# Nanobody replacements against a Dimargaris cristalligena peptidylprolyl isomerase

The target was a peptidylprolyl isomerase from Dimargaris cristalligena, possibly a single domain of the protein.

Target sequence: MGVDIKTIAEGYGPNPKQGQTVTIHYTSILPNGSKFDSSHDRNCPSSFVVGRGKVIRGWEEAVLKMKKGGKAWLTVTPDYGFGSRGSLPIIPPNSKLIFDFELIDIK

Starting nanobody: QVQLQESGGGLVQAGGSLRLSCAASGSLDGVLSMTWYRQAPGKQREWVATMFKFGKKFYASSVEGRFTLSRDNAKNTVYLQMNSLKPEDTAVYYCNLKKDDDDYWGQGTQVTVSS

Predicted structure:
């Protein structure tokens, strides 16, 4: 299914729609448990516009099913992440990815 | 502070099975994952399998279908059931626990698979 969403906290209100800007906190994790990127380490949330292709497909699809204030663990298959090429040297080819994801705001 | 104790290693003939245990103790709030690694003499340490705190499991392709993780939360223990063992699985197996931004390691347990 490309992205698996394990809800930790449901949140409130409507789901994001195409064209809205979402603000998130996240921690990105490889299957071996290694963290490779986190907005928490920068103390700065990240934002993107839904449906613009600026983030991996797993994120695009996951936020559509979340609500403001929601928290989830995402498991993303390679085709919804960085595919067969990966993003060397950090993300090997055909990597599943895990994200600790928080949807902070929808505008 | 976290302590890890591996057990269950030994000598087994090819095709056989072993179950490794990694018992964790100490301050365990905030544990993200428990992972098995292995290292054969003269080789780099190799990732084997990871159990994440919400039950997700991941395996290296070399062991998938043969090795299975399970967990006993009451004992804070993760198990690695190793079936259909091959001489290539011979290594010292290490347990790693990730908590917050820290890694904790056990001392290792030897697995030897004879032909």
């Amino acid at each position: 299914m490309g992205v698996d969403i394990k809800t930790i906290a449901e949140g409130y209100g409507p789901n994001p729609k195409q064209g809205q800007t979402v603000t998130i906190h996240y921690t990105s994790i490889l299957p071996n448990g290694s963290k490779f990127d986190s907005s928490h380490d920068r103390n700065c949330p990240s934002s993107f516009v839904v449906g613009r292709g600026k983030v991996i497909r797993g994120w695009e699809e996951a936020v559509l099913k979340m609500k403001k204030g929601g928290k989830a663990w995402l498991t993303v298959t390679p085709d919804y992440g960085f595919g067969s090429r990966g993003s060397l040297p950090i993300i090997p080819p055909n990597s599943k990815l895990i994200f600790d994801f928080e949807l902070i705001d929808i505008k | 502070q976290v302590q890890l104790q591996e057990s269950g290693g030994g000598l087994v003939q090819a095709g056989g099975s072993l179950r490794l245990s990694c018992a964790a103790s100490g301050s365990l709030d905030g544990v993200l994952s428990m992972t098995w690694y292995r290292q054969a003499p003269g080789k780099q340490r190799e990732w084997v399998a990871t159990m994440f705190k919400f039950g997700k499991k991941f395996y290296a392709s070399s062991v998938e279908g043969r090795f299975t993780l399970s967990r006993d939360n009451a004992k804070n223990t993760v198990y690695l059931q190793m079936n259909s063992l091959k001489p290539e699985d011979t290594a010292v197996y290490y347990c790693n626990l990730k908590k917050d931004d820290d890694d904790y390691w056990g001392q290792g347990t030897q697995v030897t698979v004879s032909s």

The site combined the target's strand residues Lys6, Ile8, Ile29, Trp73, Thr75 and Ile98 with its Leu30 to Lys35 loop and Lys96. The nanobody met it mainly through CDR2. Numbering runs sequentially along each chain, without an antibody scheme. All structures and binding effects here were computed, not measured.

## Ile32, Tyr54 and Lys58

The first design had isoleucine in place of Leu32, tyrosine in place of Phe54 and lysine in place of Phe58, and scored far below the start. No reliable pose emerged. Phe58 had rested on the target's Pro31, Thr75, Lys96 and Ile98, where a positive charge might fit poorly, but the three effects could not be separated.

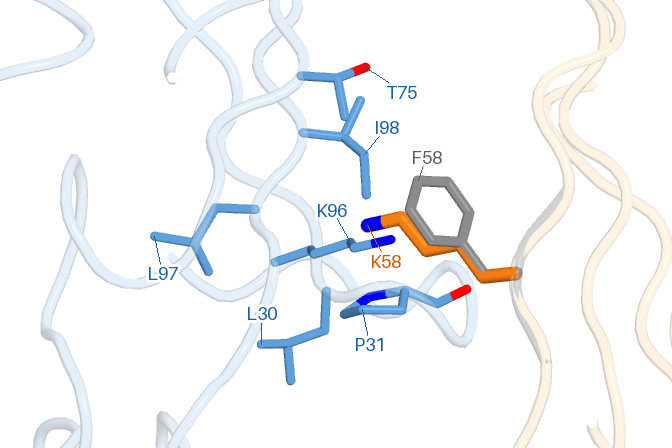
Lysine in place of Phe58, overlaid on the earlier pose near target Pro31, Lys96 and Ile98, with the old side chain gray, the new one orange and target residues blue. In every panel, a dashed line is a polar contact in that particular model; the text counts only contacts that most of the models share.

## Leu52, Leu58 and Ser98

Leucine in place of both Phe52 and Phe58, with serine in place of Lys98, brought a large predicted loss. The complex could not be modelled with confidence. Phe52 had spanned the target's Ile29, Pro31, Gly33, Trp73 and Ile98, a patch leucine might cover less fully, while CDR3's Lys98 had lain against target Gly33.

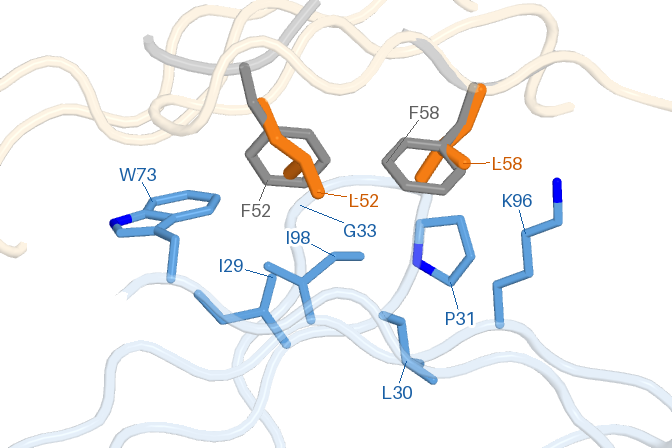
Leucines in place of Phe52 and Phe58, overlaid on the earlier pose beside target Ile29, Pro31, Trp73 and Ile98.

## Leu35, Ser50 and Tyr52

Leucine in place of Thr35, serine in place of Thr50 and tyrosine in place of Phe52 were together predicted to be highly damaging. The binding position became uncertain. Both threonines had bordered target Asn32, and Thr50 had hydrogen-bonded to the backbone of target Pro31. Crowding that loop or burying a hydroxyl at 52 were possible causes.

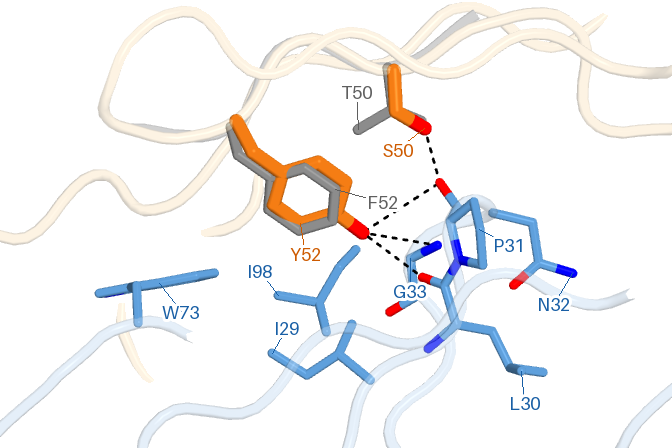
Tyrosine in place of Phe52 and serine in place of Thr50, with target Ile29, Pro31, Asn32 and Trp73.

## Tyr54

Tyrosine in place of Phe54, alone, was predicted to be advantageous, and this design became the current lead. Both rings packed against the target's Lys6, Ile8 and Trp73, so the contacts did not explain the gain, though a hydroxyl may suit a partly exposed edge. The first design's loss thus probably involved its other replacements.

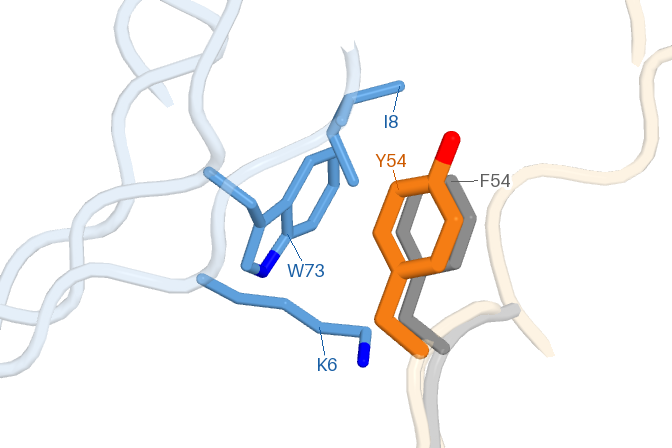
Tyrosine in place of Phe54, beside target Lys6, Ile8 and Trp73.

## Ser35, Ile56 and Val58

With serine in place of Thr35, isoleucine in place of Lys56 and valine in place of Phe58, the next design was expected to be a stronger binder, and all three were carried forward. Position 56 traded a salt bridge with target Asp4 for packing on target Trp73. Val58 retained only target Pro31, Ser35 still just grazed target Asn32, and the binder's Thr50 stopped packing on that asparagine. The new nonpolar contact may have outweighed the losses, but no replacement was tested alone.

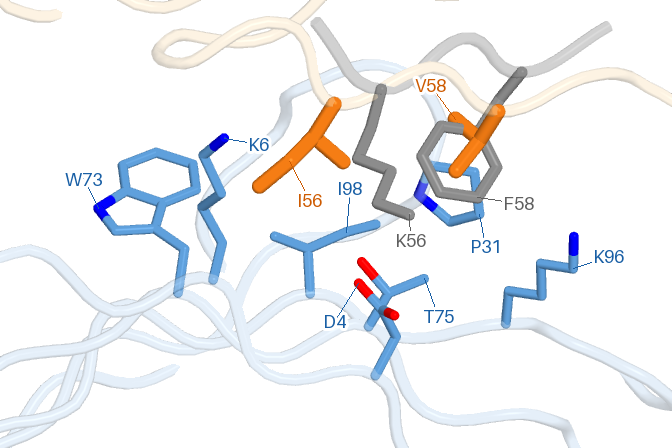
Valine in place of Phe58 and isoleucine in place of Lys56, with target Asp4, Pro31, Trp73 and Ile98.

## Ser98

Serine in place of Lys98 was far inferior to the current lead by the score. Lysine had lain along the target's Gly33 and Ser34, whereas serine only brushed Gly33, apparently too short to hold the loop. A new backbone hydrogen bond between the binder's Tyr54 and target Lys6 did not compensate.

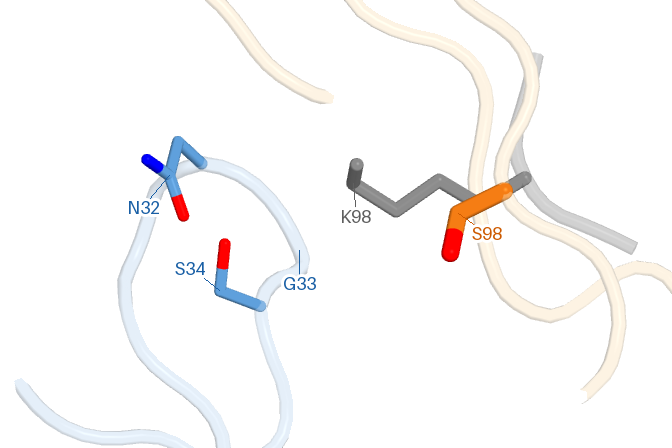
Serine in place of Lys98, near target Asn32, Gly33 and Ser34.

## Thr57

Threonine in place of Lys57 was predicted to be tolerated, with essentially no change, and the current lead stayed. Neither side chain made steady contact with the target, although the neighbouring Ile56 picked up packing on target Lys6.

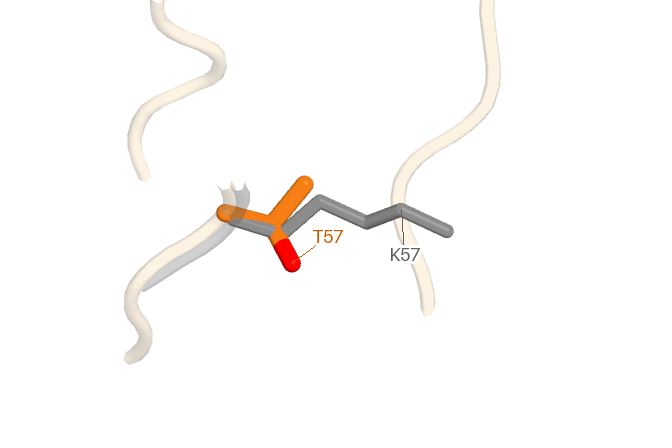
Threonine in place of Lys57, with no target residue close enough to draw.

## Ser29

Serine in place of Asp29 scored about level with the current lead and was not kept. This CDR1 position had no lasting target contact before or after, which probably explained why its charge mattered little.

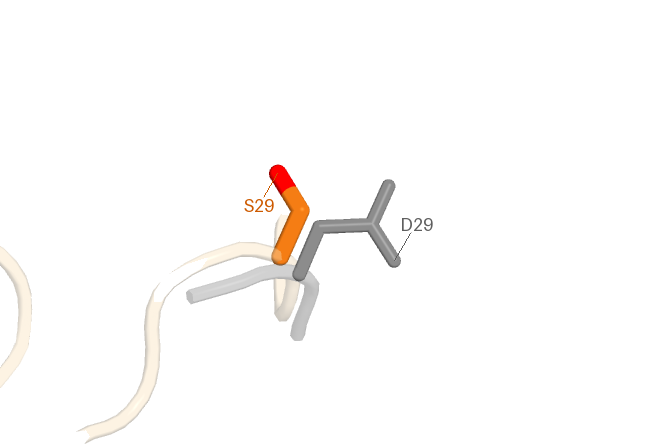
Serine in place of Asp29, with no target residue near enough to show.

## Leu56

Leucine in place of Ile56 was expected to make a much weaker binder. The side chain left target Trp73 and settled on target Thr75 and Ile98. Since these isomers differ in where they branch, shape apparently mattered here beyond hydrophobicity.

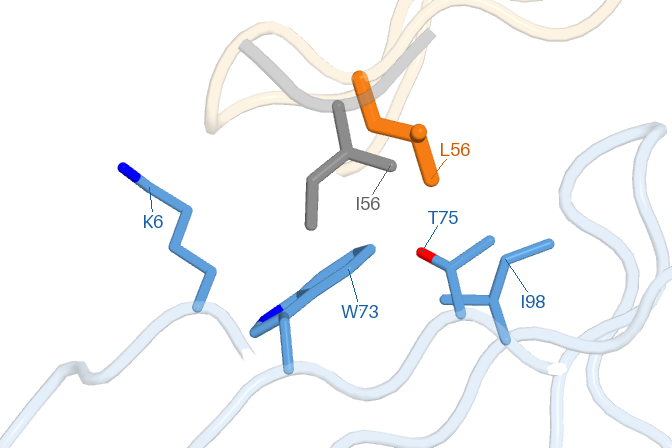
Leucine in place of Ile56, among target Lys6, Trp73, Thr75 and Ile98.

## Gly33, Thr57 and Arg102

Glycine in place of Ser33, threonine in place of Lys57 and arginine in place of Asp102 gave a predicted gain, making this design the current lead. Ser33 had skimmed the target's Asn32 and Gly33, and none of the new residues contacted the target steadily.

The benefit therefore seemed indirect. The binder's Lys98 gained a hydrogen bond to the backbone of target Asn32 and Ile56 gained packing on target Lys6, while Asp101 lost its salt bridge with target Lys35. Thr57 alone had been neutral, but the credit could not be assigned further.

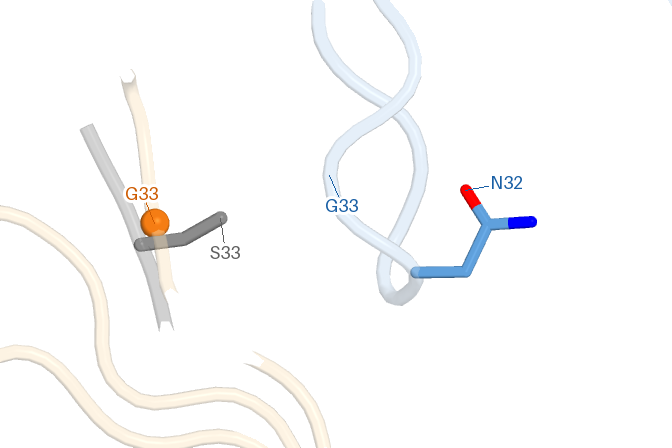
Glycine in place of the binder's Ser33, beside target Asn32 and Gly33.

## Met32, Leu50 and Phe58

A design with methionine in place of Leu32, leucine in place of Thr50 and phenylalanine in place of Val58 scored far below the current lead. It yielded no dependable pose. Leu32 had packed on target Ile29, and Val58 on target Pro31 and Ile98. Leucine could not reproduce Thr50's side-chain hydrogen bonding near the Pro31 backbone, one plausible cause.

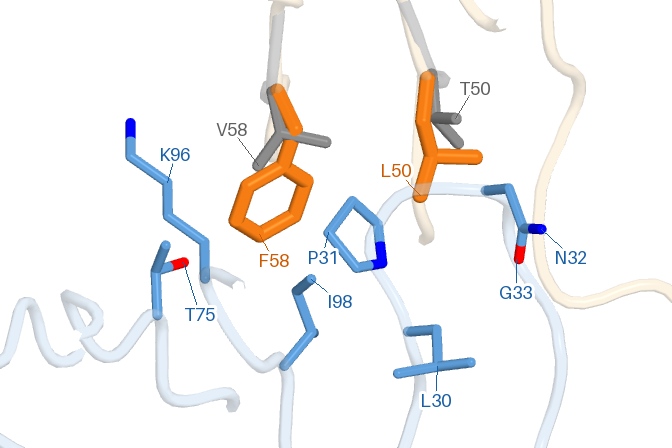
Phenylalanine in place of Val58 and leucine in place of Thr50, overlaid on the earlier pose near target Pro31, Asn32 and Ile98.

## Asp54

Aspartate in place of Tyr54 was predicted to be severely damaging. It still touched target Trp73, hydrogen-bonded to it and made a backbone hydrogen bond with target Lys6, but the packing on target Lys6 and Ile8 disappeared. Polar bonds apparently could not replace a ring's broad coverage.

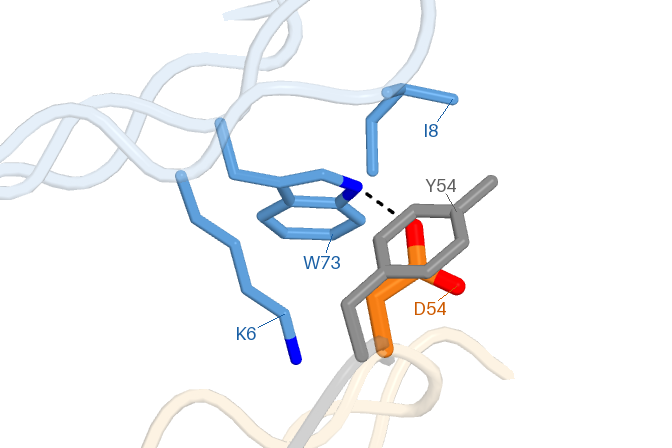
Aspartate in place of Tyr54, with target Lys6, Ile8 and Trp73.

## Phe54, Ser56 and Thr98

Phenylalanine in place of Tyr54, serine in place of Ile56 and threonine in place of Lys98 produced a steep predicted loss. No trustworthy placement was found. The design undid an earlier gain at 54, shrank the side chain covering target Lys6 and Trp73, and removed the lysine that reached target Asn32 and Ser34. Each might have contributed.

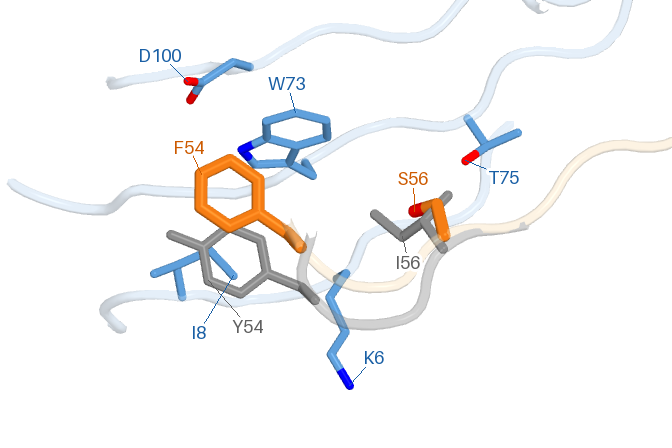
Phenylalanine in place of Tyr54 and serine in place of Ile56, overlaid on the earlier pose beside target Lys6, Ile8 and Trp73.

## Phe98

With phenylalanine in place of Lys98, the nanobody was expected to be a far weaker binder. The hydrogen bond to target Asn32 and the packing on target Ser34 gave way to a glancing contact with target Gly33. Since both small serine and bulky phenylalanine lost ground, the loop seemed to favor a long, flexible chain with a hydrogen-bond donor at its tip.

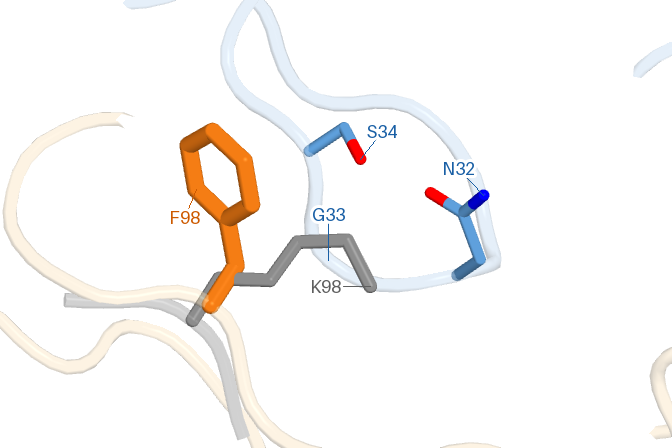
Phenylalanine in place of Lys98, near target Asn32, Gly33 and Ser34.

## His35, Ser50 and Phe98

Histidine in place of Ser35, serine in place of Thr50 and phenylalanine in place of Lys98 were far inferior by the score. The pose was unresolved. All three original residues had hydrogen-bonded to the target's backbone, Ser35 and Lys98 at Asn32 and Thr50 at Pro31. Phe98 alone had been very costly, so little could be learned about the other two.

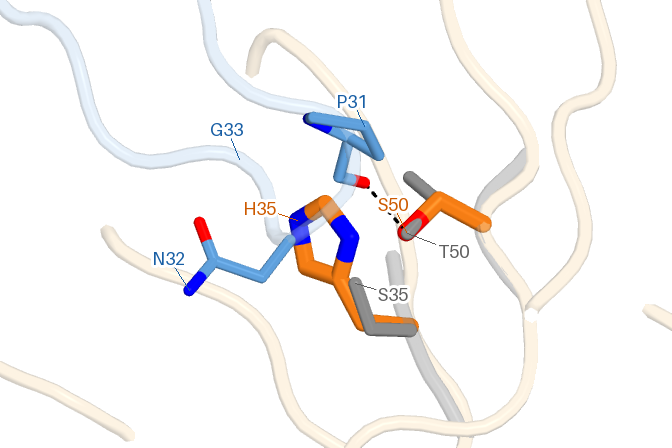
Serine in place of Thr50 and histidine in place of Ser35, with target Pro31, Asn32 and Gly33.

## Ile32, Thr54 and Asp96

Isoleucine in place of Leu32, threonine in place of Tyr54 and aspartate in place of Asn96 scored below the current lead. Ile32 only grazed the target's Ile29, Gly33 and Trp73, Thr54 lost target Ile8, and position 96 remained without steady contact. The binder's Phe52 also left target Pro31, and its Glu64 lost a salt bridge with target Lys96, though Asp101 regained one with target Lys35. Thinner nonpolar packing was a likely explanation.

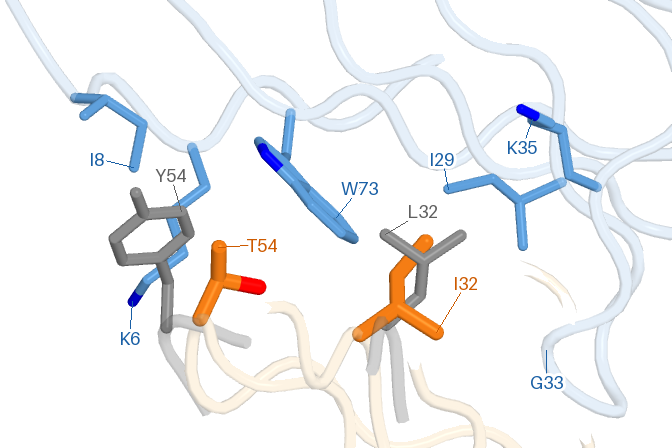
Threonine in place of Tyr54 and isoleucine in place of Leu32, with target Lys6, Ile8, Ile29 and Trp73.

## Gln32, Val54 and Val56

Glutamine in place of Leu32, with valine in place of both Tyr54 and Ile56, led to a large predicted loss. Gln32 left target Ile29 and merely brushed target Trp73. Val54 kept target Ile8 and Trp73 but swapped packing on target Lys6 for a backbone hydrogen bond, while Val56 kept its partners. The binder's Phe52, Lys53 and Lys98 lost their contacts with target Pro31, Trp73 and Asn32, respectively, suggesting a general loosening.

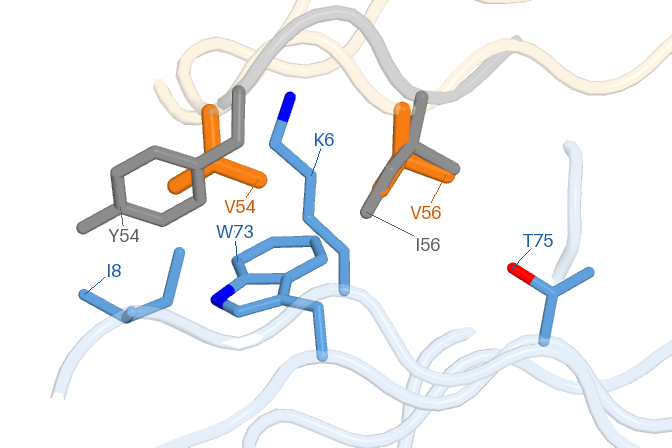
Valines in place of Tyr54 and Ile56, beside target Lys6, Ile8 and Trp73.

## The best design and what the predictions favored

The best design carried Gly33, Ser35, Tyr54, Ile56, Thr57, Val58 and Arg102. It scored far above the start, with a confidently predicted interface.

Final nanobody: QVQLQESGGGLVQAGGSLRLSCAASGSLDGVLGMSWYRQAPGKQREWVATMFKYGITVYASSVEGRFTLSRDNAKNTVYLQMNSLKPEDTAVYYCNLKKDDRDYWGQGTQVTVSS

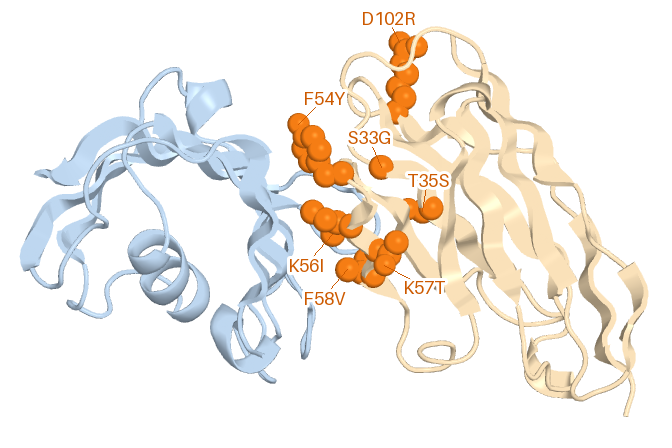
The whole final complex, with the target pale blue, the binder pale orange and side chains differing from the start as orange spheres.

The predictions favored nonpolar cover around target Trp73. The best-supported choices were the binder's Tyr54, an aromatic ring across target Lys6, Ile8 and Trp73, and isoleucine rather than leucine at 56. Binder Phe52 spanned the central patch, flanked by Leu32 on target Ile29 and Val58 on target Pro31 and Ile98, though these three were only ever replaced in combinations.

At the target's Pro31 to Ser34 loop, the predictions favored backbone hydrogen bonds from the binder's small Ser35 and Thr50 and its long Lys98, with framework Trp47 packed alongside. Lys98 had the clearest evidence. Salt bridges to target Asp4 and Lys35 were lost in improved designs, and binder positions 29 and 57 tolerated change. The replacements predicted to be worth avoiding were small or acidic residues at 54, leucine at 56, and short or aromatic side chains at 98.